How can a small protein grip a site where oily side chains lie right beside groups that need hydrogen bonds? Covering hydrocarbon is usually rewarded, but burying a polar group without a partner has a cost. Our target, a cupin type-1 domain-containing protein from Tremellomycetes, poses this problem with strands and loops that mix valine, leucine and aromatic rings with histidine, asparagine and glutamine. Every structure and every change in binding described here comes from computation, not experiment.

The target sequence is MSVNANASSSSAGTTVRPLRRIVTSHDPADVDGENVTFHDDAVPLKSVLDGQAHISPLYSSTGIPAHNPHVVTSQHIADAVAAVPGVVFPGGTNCQVTELAPNFKVGMHRTSSIDHNIIVEGSATLIVPDGKGGERRTVVRAGEVVVQTGTIHAWEAGPEGARWITVVVAANPVEIPDQQKKLEDVDF

The starting binder, 65 residues forming two helices, is SNDDGFTDQERKEYEELKREVRKKKKELRDFLKKSGGGDKAKIRELEKEVKEAKQDLYIFLRLFQ

Each trial alters the best design so far, called the reference, and is compared with it.

What happens if we make F6R, E13Y and F60V together? The binder's Phe6, in the opening loop, touches target Asp187; its Glu13, in the first helix, hydrogen-bonds to the backbone of target Leu49; and its Phe60, in the second helix, rests on target Val48 and Leu49. The variant ranks far lower, and no reliable bound arrangement emerges. Disturbing two contacts with Leu49 may contribute, but no single substitution can be blamed.

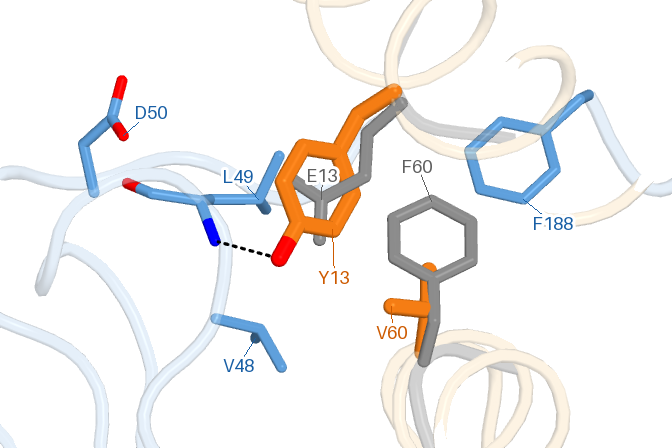
E13Y and F60V are shown near target Val48, Leu49 and Asp50, with old side chains gray, new ones orange and target residues blue. Each close-up shows one of several predicted models, with close polar atoms joined by dashes; the text follows the consensus of the predictions, so the two can differ.

How does R62M fare? The binder's Arg62, in the second helix, lies against target Ile55, Pro57 and Val84 and hydrogen-bonds to Asn94 and Gln96. The substitution is predicted to boost binding and enters the reference. Methionine gives up the side-chain hydrogen bonds, but keeps the nonpolar contacts and a backbone bond to target Gln96, and reaches Gly86. A flexible, uncharged chain probably suits these largely oily surroundings because it costs less to withdraw from water.

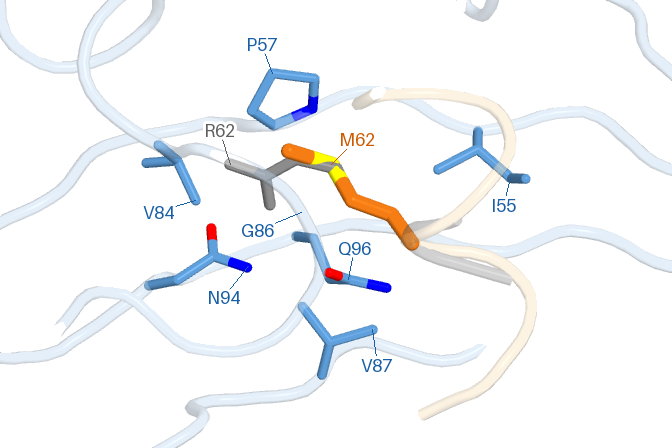
R62M is shown among target Ile55, Pro57, Val84, Gly86, Asn94 and Gln96.

What does removing one carbon with I59V do? The binder's Ile59, a helical turn earlier, touches target Lys46, Ile55 and Pro57. The ranking is essentially unchanged, so the reference keeps isoleucine. Valine retains the first two contacts and loses Pro57, which suggests that this last contact adds little.

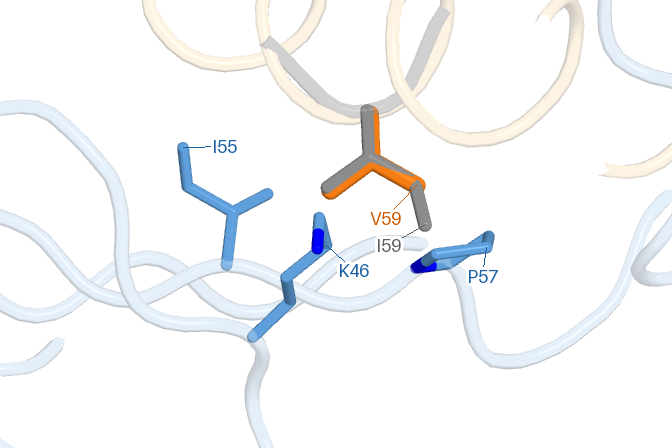
I59V is shown beside target Lys46, Ile55 and Pro57.

And if we enlarge a ring with F64W? The binder's Phe64, in the closing loop, lies against target Val106 and His109, with a backbone hydrogen bond to the latter. The change is computed to be favorable and is carried forward. Tryptophan preserves those interactions and also reaches target Phe188, so its broader ring plausibly covers more of this hydrophobic surface.

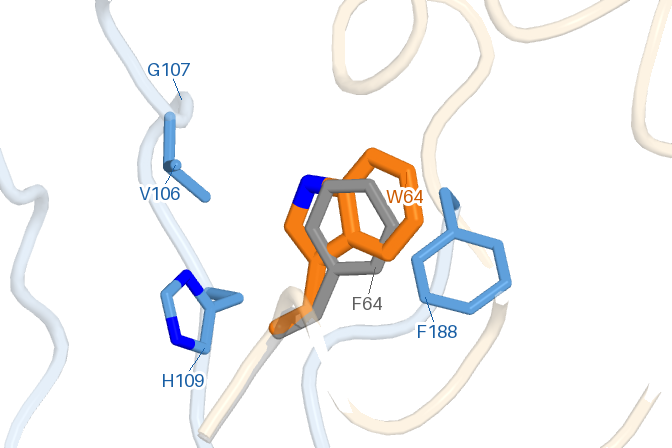
F64W is shown with target Val106, His109 and Phe188.

With tryptophan in place, what comes of the reversal M62R? The binder's Met62 contacts target Ile55, Pro57, Val84, Gly86 and Gln96. Arginine ranks lower, and methionine stays. Arginine keeps these contacts and adds hydrogen bonds to target Asn94 and the backbones of Val84 and Gly86. Both directions of the exchange thus agree, and the likely lesson is that extra hydrogen bonds need not repay the cost of burying a charge.

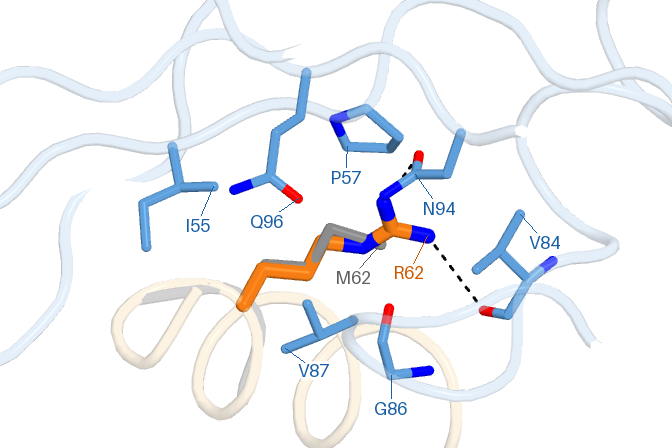
M62R is shown among target Ile55, Val84, Gly86, Asn94 and Gln96.

What should we expect from D56I, I59L and F60Y, all in the second helix? The binder's Asp56 forms a salt bridge with target Lys46, its Ile59 meets target Lys46, Ile55 and Pro57, and its Phe60 covers target Val48 and Leu49. The combination is predicted to diminish binding sharply. The binder cannot be placed with confidence, so there are no new contacts to inspect. Isoleucine cannot form the salt bridge, though the altered branching or added hydroxyl could also matter.

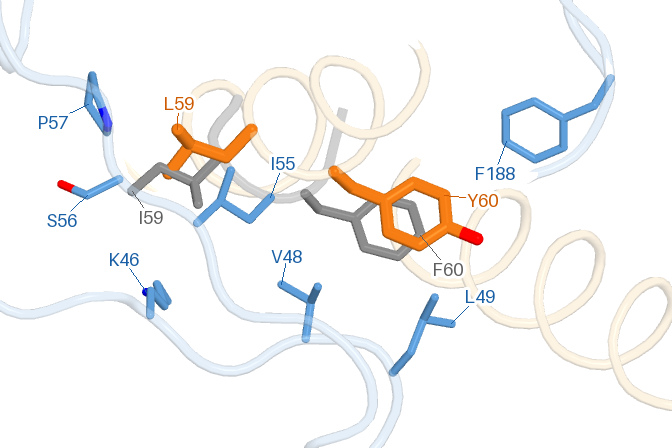
I59L and F60Y are shown near target Lys46, Val48, Leu49, Ile55 and Pro57.

How does a single added hydroxyl, F6Y, affect things? In the reference, the binder's Phe6 leans on target Phe188. The substitution is computed to be unfavorable and is dropped. Tyrosine still touches Phe188, and binder Leu61 gains target Gly86, but binder Leu63 loses target Ala53 and binder Trp64 loses target Val106. The hydroxyl may shift how the binder sits, loosening contacts far away in the sequence.

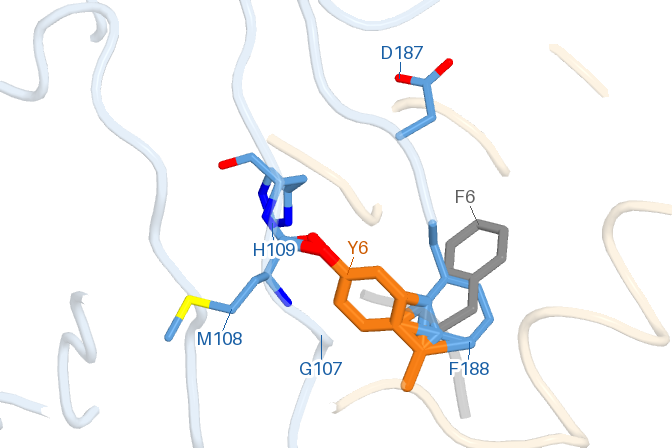
F6Y is shown near target Met108, Asp187 and Phe188, with the old binder laid onto the new pose.

What follows from I59V, L63A and Q65L? The binder's Ile59 touches target Lys46, Ile55 and Pro57, and its Leu63 sits among target Ala53, Ile55 and Val106. Its terminal Gln65 hydrogen-bonds to target Asn117, Trp164 and Thr166 through the side chain, and to His109, His153 and Trp155 through the backbone. This trial ranks far lower and yields no dependable complex. Since I59V alone was tolerated, suspicion falls on the space left by alanine or the fit of the terminal leucine.

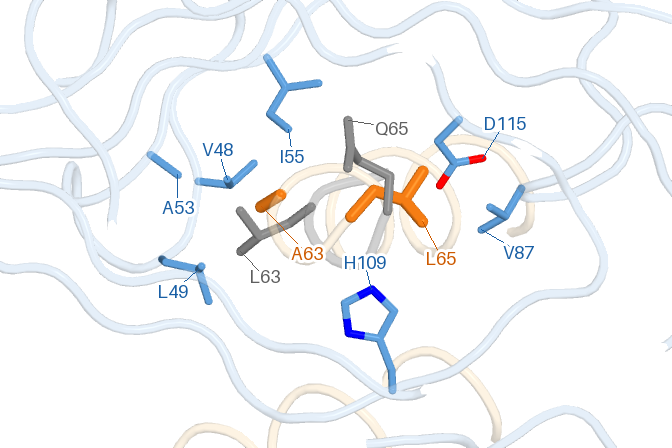
Q65L and L63A are shown with target Ala53, Ile55, Val87 and His109.

Does removing a charge with R11Q matter? The binder's Arg11, in the first helix, has no lasting contact with the target. Predicted binding stays about level, and the reference stands. Glutamine finds no steady partner either, consistent with a position outside the interface.

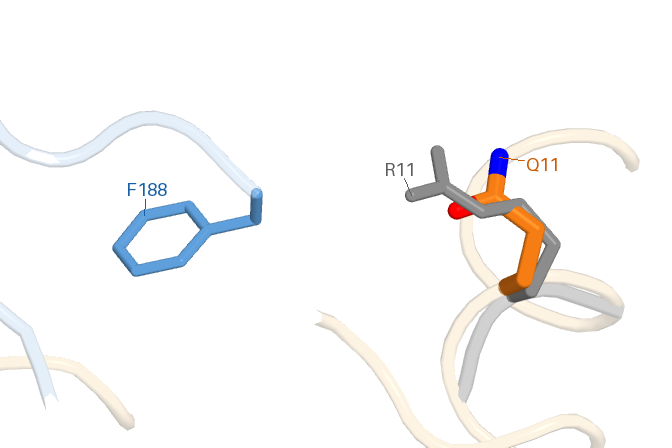
R11Q is shown with target Phe188.

What about F6I, Y14D and M62W together? The binder's Phe6 and its first-helix Tyr14 both touch target Phe188, while its Met62 occupies the patch around target Ile55, Pro57 and Val84. The set is computed to be strongly unfavorable, with no trustworthy placement on the target. Removing two rings from beside Phe188 may be costly, and tryptophan may crowd the methionine site, but these effects cannot be separated.

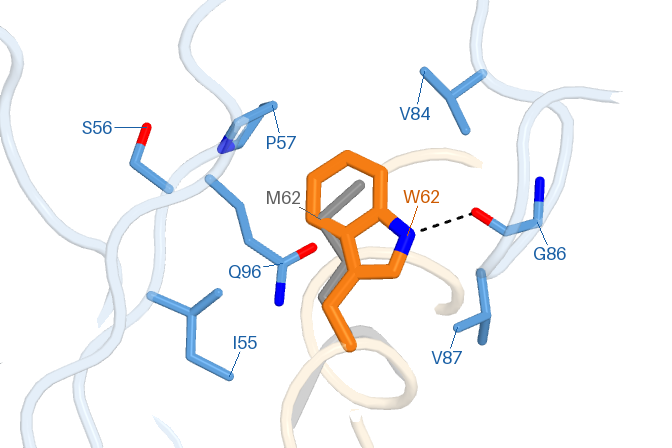
M62W is shown among target Ile55, Pro57, Val84 and Gln96.

How do F6Y, E13A and L61Y combine? The binder's Phe6 and its second-helix Leu61 contact target Phe188, and its Glu13 bonds to the backbone of target Leu49. The variant ranks lower. Binder Tyr61 spreads over target Gly86, Val87 and Phe188 and hydrogen-bonds to Asp187, but binder Tyr6 moves to target Lys105, and binder Ala13 only grazes Leu49. The hydrogen bond from binder Gln9 to target Asp50 also disappears. These losses may outweigh anything that Tyr61 offers.

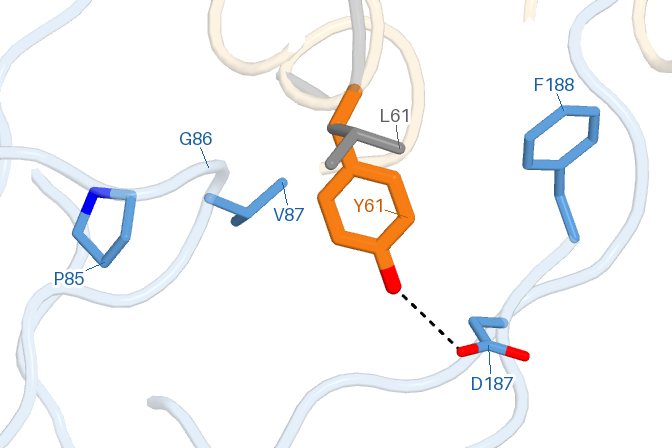
L61Y is shown beside target Gly86, Val87, Asp187 and Phe188.

Where do E10Q, E13A and Q55M take us? The binder's Glu10 and Glu13 lie against target Leu49, and its Gln55, in the second helix, skims target Pro57, Val81 and Ala82. The trio is predicted to diminish binding and is set aside. Binder Gln10 keeps its contact and binder Met55 settles onto Val81 and Ala82, but alanine cannot make glutamate's bond to Leu49. Binder Gln9 again loses its bond to target Asp50. Both trials containing E13A suggest that glutamate helps anchor the first helix, though neither isolates it.

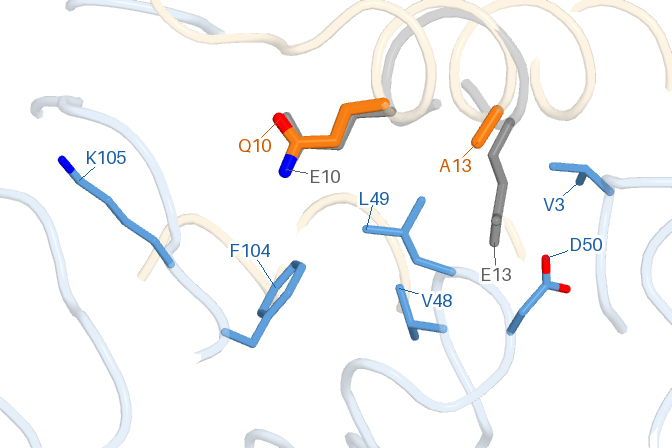
E10Q and E13A are shown near target Val48, Leu49, Asp50 and Phe104.

What does S1L do at the start of the chain? The binder's Ser1 makes no persistent target contact. The two designs rank about equally, and serine is retained. Leucine also fails to engage the target, so its hydrophobic surface presumably goes unused.

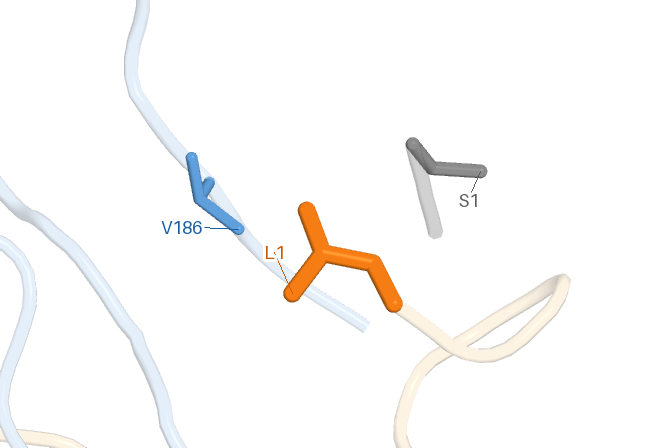
S1L is shown with target Val186, with the old binder laid onto the new pose.

What results from Q55M, Y58N and Q65V? The binder's Gln55 brushes target Pro57, Val81 and Ala82; its Tyr58, in the same helix, rests on target Pro85; and its Gln65 side chain bonds to target Asn117, Trp164 and Thr166. This variant ranks higher and becomes the reference.

Binder Met55 makes only glancing contact, while binder Asn58 keeps Pro85 and adds a hydrogen bond to the backbone of target Val84. Binder Val65 nestles against target Val87, Gln96, Trp164 and Thr166, preserving its backbone bonds to target His109, His153 and Trp155. The new hydrogen bond and a compact terminal side chain are plausible contributors, but neither is tested alone. The earlier leucine at position 65 came with different substitutions, so we cannot compare it directly with valine.

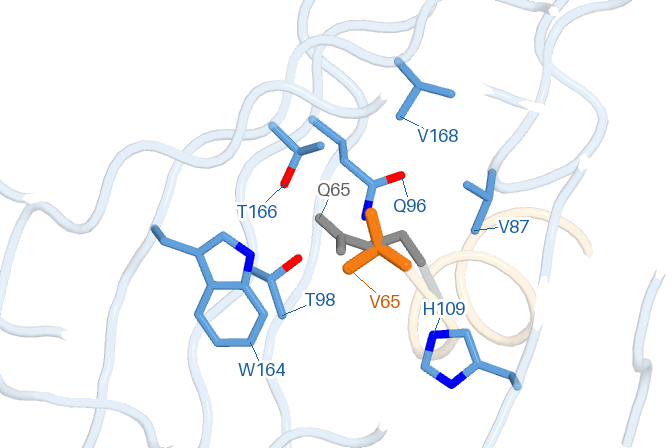
Q65V is shown among target Val87, Gln96, His109, Trp164 and Thr166.

How does the design respond to I43V? The binder's Ile43 lies in the second helix, away from the target. The computed effect is negligible, and the reference is kept. Valine likewise makes no steady target contact. Binder Asp56 regains close contact with target Lys46, without evident benefit.

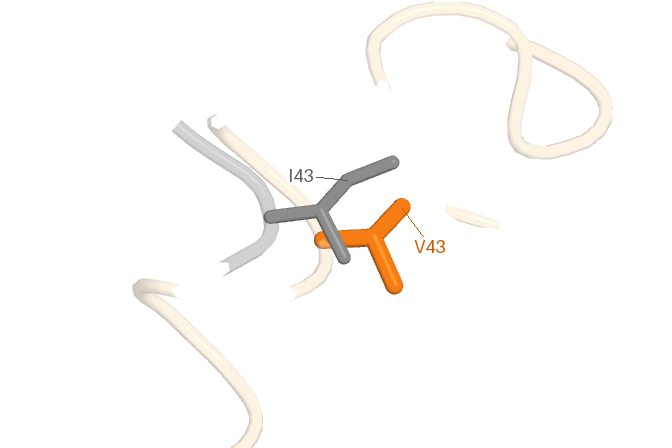
I43V is shown with no target residue near enough to draw.

The best design overall carries Q55M, Y58N, R62M, F64W and Q65V. It ranks far higher than the start, and its interface is predicted with confidence.

Its sequence is SNDDGFTDQERKEYEELKREVRKKKKELRDFLKKSGGGDKAKIRELEKEVKEAKMDLNIFLMLWV

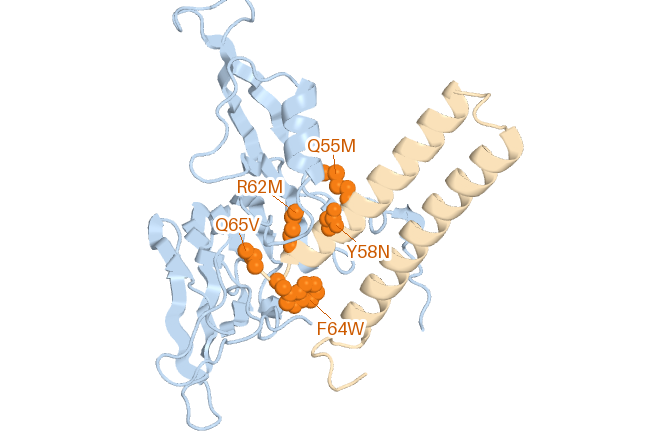
The final complex is shown with the target pale blue, the binder pale orange and side chains that differ from the start as orange spheres.

What, then, does this target want? The predictions favor an interface carried mainly by binder positions 56 to 65. Methionine is preferred to arginine at 62, against target Ile55, Pro57 and Val84, and tryptophan to phenylalanine at 64, across target Val106, His109 and Phe188. These two preferences rest on single substitutions, as does the tolerance for isoleucine or valine at 59. With less certainty, the predictions favor hydrophobic side chains at 60, 61 and 63, aspartate at 56 facing target Lys46, asparagine at 58, and a compact valine at 65 whose backbone keeps its hydrogen bonds.

From the other end of the binder, Phe6 meets target Phe188, while binder Gln9, Glu10 and Glu13 gather around target Leu49. The predictions argue against arginine at 62 and tyrosine at 6, and against combinations that remove the Glu13 hydrogen bond or reshape several of the central hydrophobic contacts at once.